Scientist: The target is a cochaperone protein from Salvia divinorum, possibly just one domain, and the site spans several helices and adjoining loops.

The target's sequence is MASSDLERKAKEAFIDDHFELAVDLYTEAIALSPTAAELFADRAQANIKLRSFTGVYWLGPAVVNKAVADANKAIELDHSMSKAYLRKGQGRRTPTQMTHRKSRE

The starting three-helix minibinder is SEARRTERAAKVMALYFLKEEIEAHPQFAGLIGQTEDLIDQLEGFVDDPGVSDAEVERAFHDGVADISRKMREIEARLAA

Predicted structure:
Amino acid sequence: MASSDLERKAKEAFIDDHFELAVDLYTEAIALSPTAAELFADRAQANIKLRSFTGVYWLGPAVVNKAVADANKAIELDHSMSKAYLRKGQGRRTPTQMTHRKSRE
Amino acid sequence: SEARRTERAAKVMALYFLKEEIEAHPQFAGLIGQTEDLIDQLEGFVDDPGVSDAEVERAFHDGVADISRKMREIEARLAA
């Protein structure tokens, strides 16, 4: 199965709240395409969702640090990934999507 | 330096994922402000060479731990 097919299935699983499956599929996709920055970013988010959804773990430093490791790899592979989260004057950003407030730049 | 900036930016990105989860649960609405304050603090560190990596790590770890503790306290009170 191609990495893009695994990524599509991972996103479908994520939308359906099947977060453990989504993490597994993103991990398989990363193994086939280890330089695809968006897969690491998506896995970071899926891992946060998984722990929040299960209700047995609080979102403490260990869980958040797991997401930091994937976010770090994503930014390392594509520096533009951080811009959406570091925009000055946008402290009320959407959680998972970019909002381009300076769209007329 | 570039790796340092990336690690600090990664912390900010992860905190936005944490904020999303807090916002999704009405019982944690009182923690949104504290979470936004932590995000603002870490954003301020990204390009600040005057703040050491140890200071950044402490602020991040302690900030997340405090928010997590408060979430657990809220859940415990609601379960009682």

Colleague: Every structure and binding effect here is computed, not measured. Each candidate makes swaps in the running best, initially the starting design.

Scientist: Does K19R with E21H bind more tightly or more loosely?

Colleague: Far more loosely, by prediction. Binder Glu21 forms a salt bridge with target Lys49, which histidine cannot keep, and the pose shifts. Position 19 only grazes the target either way, so I suspect the lost charge pair.

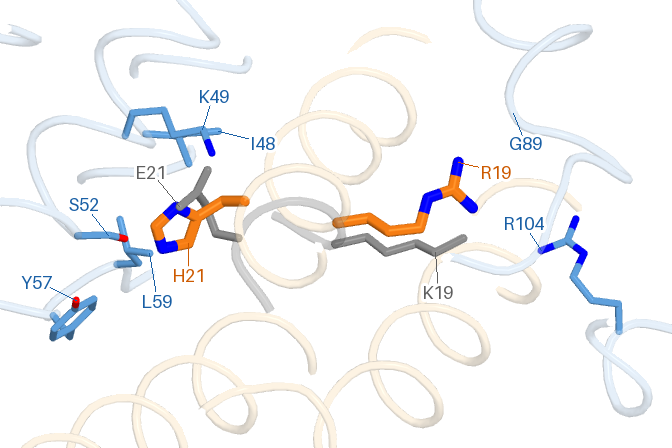
E21H and K19R near target Lys49, Ser52 and Gly89, with old side chains gray, new ones orange and target residues blue. Here and below, any dashes link polar atoms that lie close in one sampled model; some don't hold up in repeat predictions, and the text doesn't count them.

Scientist: How do you rate F17G, E20S and E21L for affinity?

Colleague: Strongly negative, the predictions say, with no reliable pose. The swaps remove a ring lying against target Ala44, Gln45 and Ile48, a hydrogen bond to Gln45, and the salt bridge. Glycine also tends to destabilize helices.

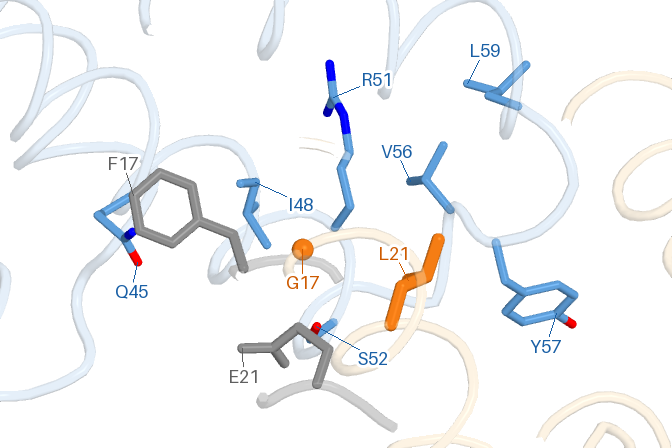
E21L and F17G near target Gln45, Ile48 and Ser52.

Scientist: Is E21K with F60V a stronger binder?

Colleague: No, it's predicted to bind about as well. Lysine loses the salt bridge but hydrogen-bonds to target Ile48's backbone and reaches Trp58, while valine gives up phenylalanine's packing on target Val64 and Val68. So the bridge seems replaceable.

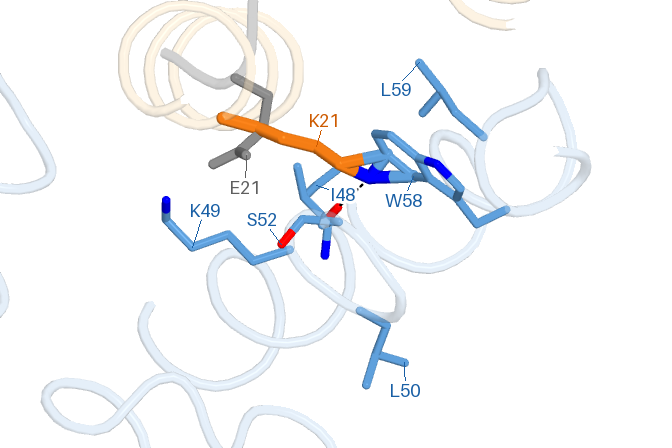
E21K near target Ile48, Lys49 and Trp58.

Scientist: Do M13F and E21S weaken or strengthen the grip?

Colleague: They greatly weaken the modelled grip. Phenylalanine keeps methionine's contacts with target Ala41, Ala71, Ile75 and Tyr85 and adds Met81, but may be too rigid there. Serine retains only the hydrogen bond to target Ser52, perhaps lacking the reach of glutamate or lysine.

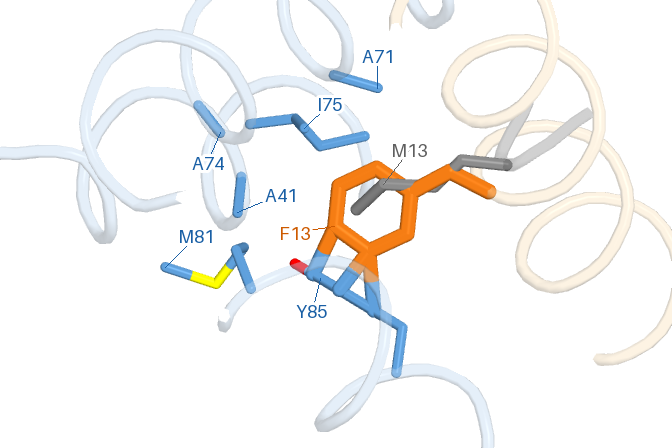
M13F among target Ala41, Ala71, Ile75, Met81 and Tyr85.

Scientist: Are Y16E, K19L and E73A enhancing, neutral or detrimental?

Colleague: Neutral, as computed. Glutamate rests on target Tyr85 as tyrosine did, suggesting no ring is needed, and neither other new side chain holds a contact.

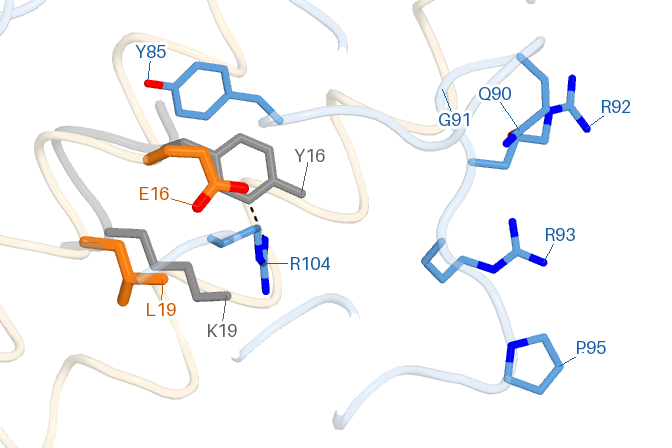
Y16E and K19L near target Tyr85 and Gly91.

Scientist: Tighter or looser with A9L, D40A and S68D?

Colleague: Looser, in the model. Leucine fills out against target Ser82 and Leu86, aspartate bonds to target Leu59's backbone, and position 40 stays clear. But binder Glu2, Glu21 and Val46 lose packing, possibly outweighing those gains.

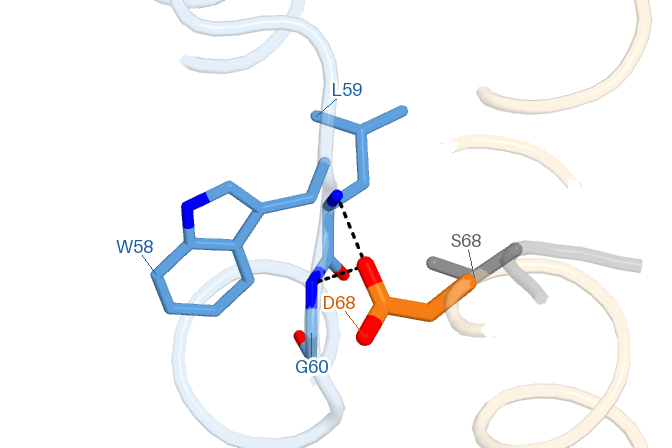
S68D beside target Trp58, Leu59 and Gly60.

Scientist: What's your rating for K11Q with Y16M?

Colleague: Null for predicted affinity. Glutamine keeps lysine's contact with target Val68, and methionine keeps tyrosine's with target Tyr85. Both positions apparently accept other long side chains.

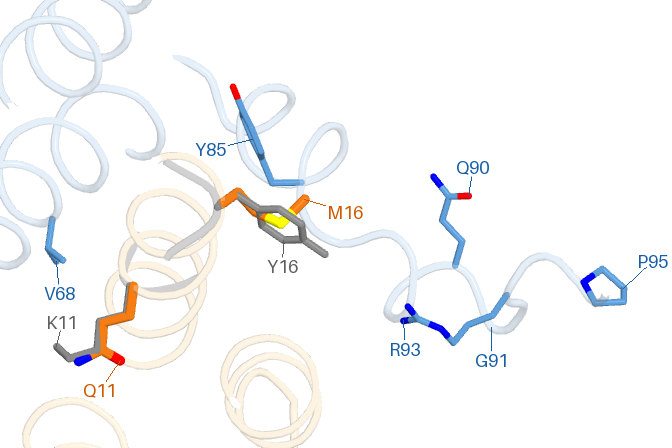
Y16M and K11Q near target Tyr85 and Val68.

Scientist: Do T6S, V64E and A65M make a stronger binder?

Colleague: No, a weaker one is expected. Serine, a methyl short of threonine, only brushes target Ile75. Glutamate trades packing on target Gly60 and Pro61 for a salt bridge with Arg51, while methionine stays on Pro61. The lost nonpolar contact may matter more than the bridge.

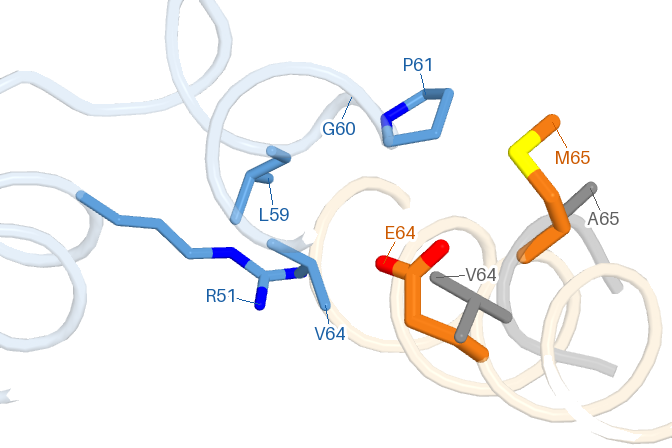
V64E and A65M near target Arg51, Gly60 and Pro61.

Scientist: What do F17Y and L18F do to the grip?

Colleague: The predicted grip is essentially unchanged. Tyrosine keeps the ring against target Ala44, Gln45 and Ile48, and Phe18 extends leucine's contact with target Leu59 to Val64. The starting design remains the running best.

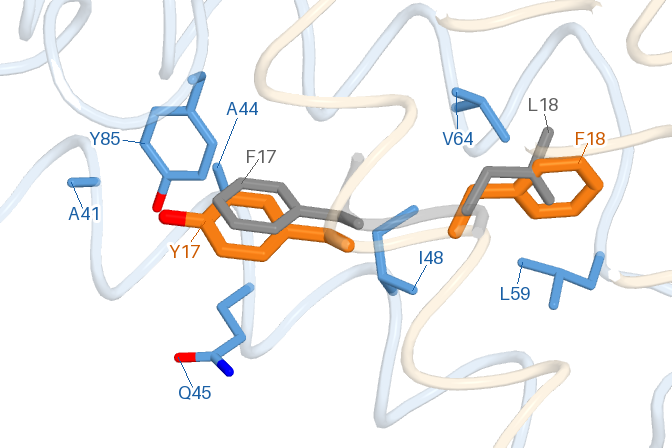
F17Y and L18F near target Gln45, Ile48, Leu59 and Val64.

Scientist: How would you classify E7R, Y16Q and H25R?

Colleague: Enhancing, by prediction, so all three enter the running best. Arg25 hydrogen-bonds to the side chain and backbone of target Ser52, which histidine hardly reached, and lies against Val56. Gln16 adds a bond to target Tyr85's backbone, while Arg7 only grazes target Asn72, where glutamate had a backbone bond. The new hydrogen bonds plausibly help, though no swap is isolated.

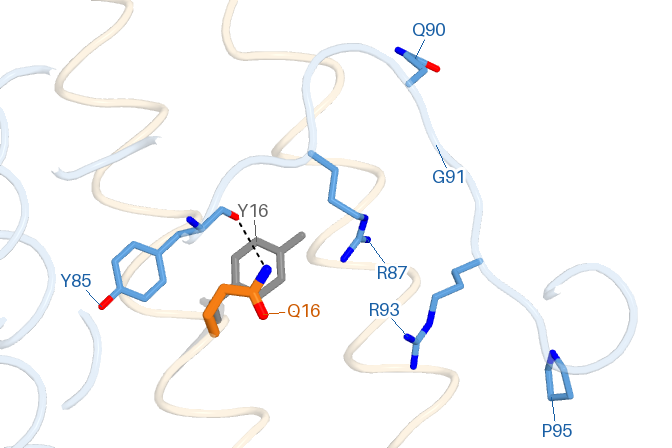
Y16Q beside target Tyr85 and Arg87.

Scientist: Does A9L with P49D bind more tightly than that running best?

Colleague: More loosely, as modelled. Leucine again meets target Ser82 and Leu86, but binder Val12 loses Leu86. Position 49 makes no lasting contact, though removing proline might loosen its loop.

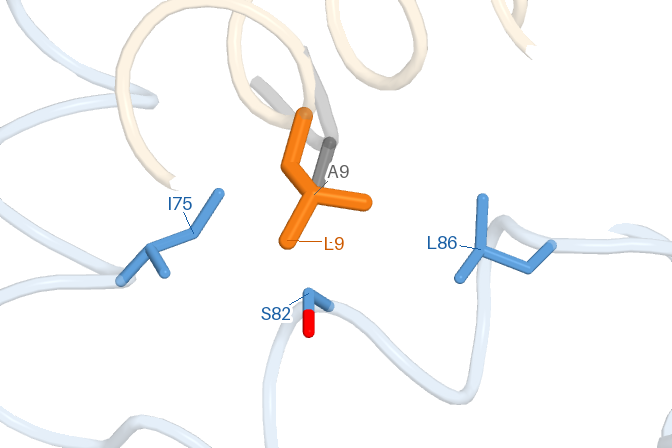
A9L near target Ile75, Ser82 and Leu86.

Scientist: Positive, negative or null for T6M, R7T and E36D?

Colleague: Strongly negative, by computation. Methionine spreads from target Ile75 to Glu76 and His79, threonine hydrogen-bonds to target Asn72, and position 36 stays away. These added contacts don't explain the drop.

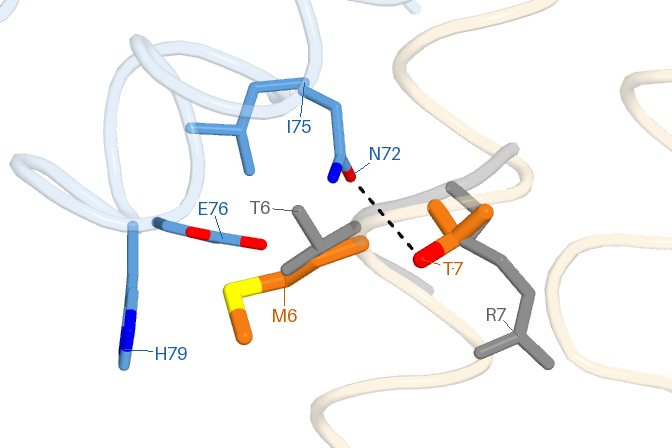
T6M and R7T near target Asn72, Ile75, Glu76 and His79.

Scientist: Is A9L with L18F stronger?

Colleague: Yes, it's predicted stronger, and both join the running best. Leu9 packs against target Ser82 and Leu86, which alanine scarcely touched, and Phe18 covers target Val64 as well as Leu59. Extra nonpolar burial may help, but neither swap brought a gain with its earlier partners, so context seems to matter.

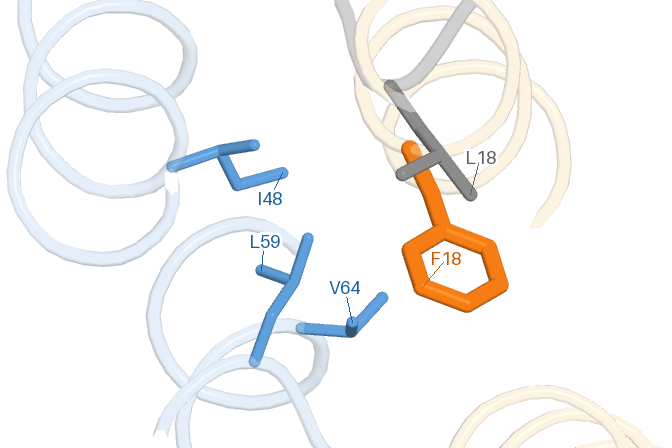
L18F near target Ile48, Leu59 and Val64.

Scientist: Do K19L and H61Y strengthen the grip?

Colleague: They weaken it, in the prediction. Position 19 stays out of contact, while tyrosine leaves histidine's place on target Pro61 to hydrogen-bond with Asn65. The pose shifts and binder Arg25 loses its bond to target Ser52's backbone, a possible cause.

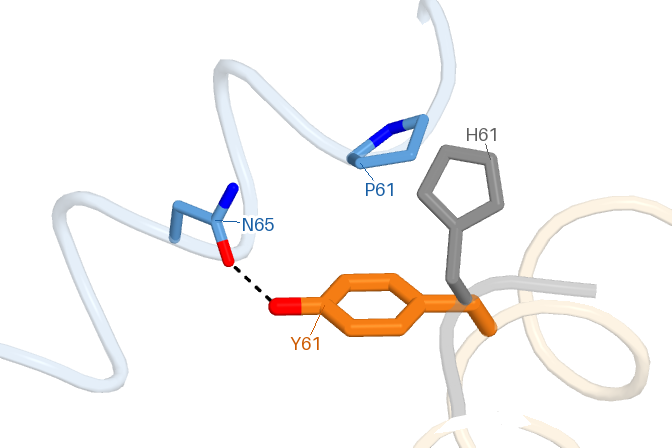
H61Y near target Pro61 and Asn65.

Scientist: How do T6P, K19L and A24E classify?

Colleague: Severely detrimental to computed affinity. Glu24 gains a salt bridge with target Lys49, and Leu19 merely skims target Arg93. Proline still touches target Ile75, but it lacks a backbone amide hydrogen and may distort the binder's first helix.

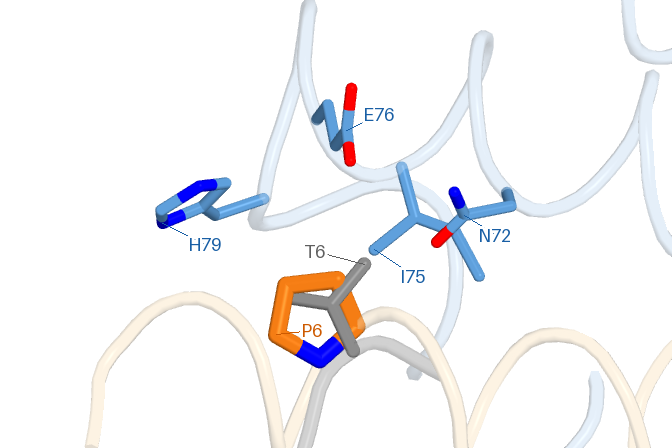
T6P near target Asn72, Ile75 and His79.

Scientist: More tightly or more loosely with L9F, I39V and R72M?

Colleague: Much more loosely, the model says. Phenylalanine meets the same target Ser82 and Leu86 as leucine, perhaps crowding them. Methionine loses arginine's packing on target Tyr57, and position 39 stays off the interface.

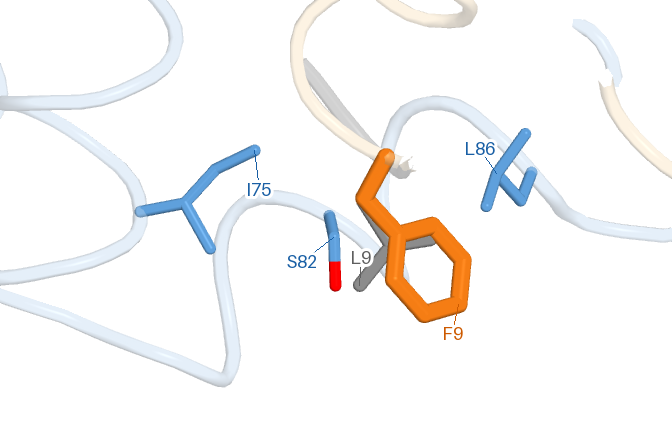
L9F near target Ile75, Ser82 and Leu86.

Scientist: Your rating for M13I, F17L and R72Y?

Colleague: A large predicted negative. Branched isoleucine no longer reaches target Ala41, and leucine loses the ring's contact with target Tyr85. Tyrosine adds target Trp58 to Tyr57, but the pose shifts. Poorer filling along the binder's first helix is a plausible reason.

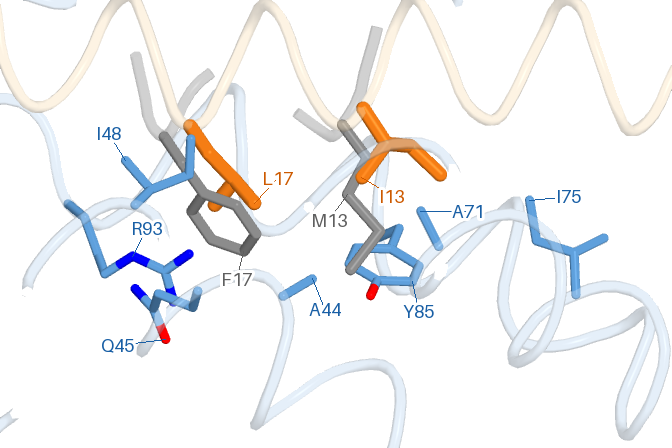
M13I and F17L near target Ala44, Ile48, Ala71 and Tyr85.

Scientist: Do T6E, F17H and R72H give a stronger binder?

Colleague: No, the prediction is far weaker. Glu6 hydrogen-bonds to target His79, and His17 to target Tyr85, but His17 loses target Ala44. His72 moves from target Tyr57 to Trp58, and the pose shifts. A smaller, polar ring may suit position 17's largely nonpolar surroundings poorly.

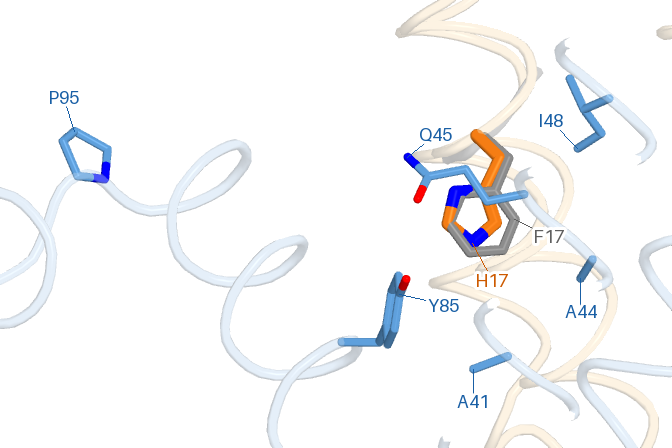
F17H near target Ala44, Gln45, Ile48 and Tyr85.

Scientist: Which design comes out best overall?

Colleague: The one carrying E7R, A9L, Y16Q, L18F and H25R, predicted to bind better than the start, with a confidently modelled interface. Its sequence is SEARRTRRLAKVMALQFFKEEIEARPQFAGLIGQTEDLIDQLEGFVDDPGVSDAEVERAFHDGVADISRKMREIEARLAA

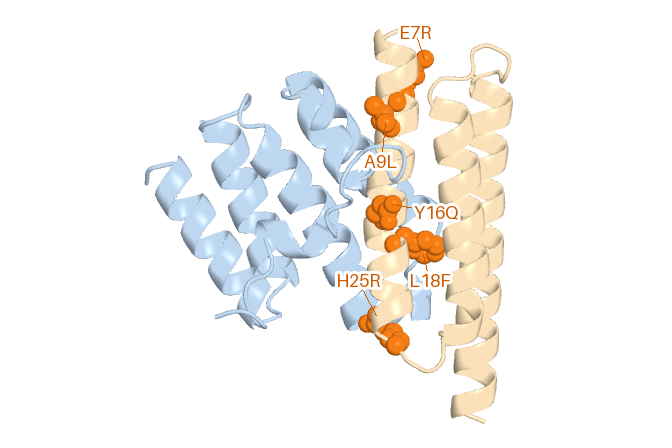
The final complex, with the target pale blue, the binder pale orange and side chains differing from the start as orange spheres.

Scientist: So what does this target want from a binder?

Colleague: The predictions favor a nonpolar face on the binder's first helix: flexible Met13 among target Ala41, Ala71, Ile75 and Tyr85, and phenylalanine or tyrosine at 17 against target Ile48. Leu9 on target Leu86 and Phe18 on target Leu59 and Val64 are favored together. The binder's third helix adds Val64 and His61 against target Pro61, and Arg72 against target Tyr57.

Around that face, they favor long polar side chains: Glu21 by target Lys49, Arg25 at target Ser52 and, more flexibly, Gln16 at target Tyr85.

Because the swaps come in groups, the cautions are inferences. The predictions argue against replacing Thr6 or Met13, phenylalanine at 9, smaller residues at 17, and trading nonpolar packing for a new salt bridge or hydrogen bond.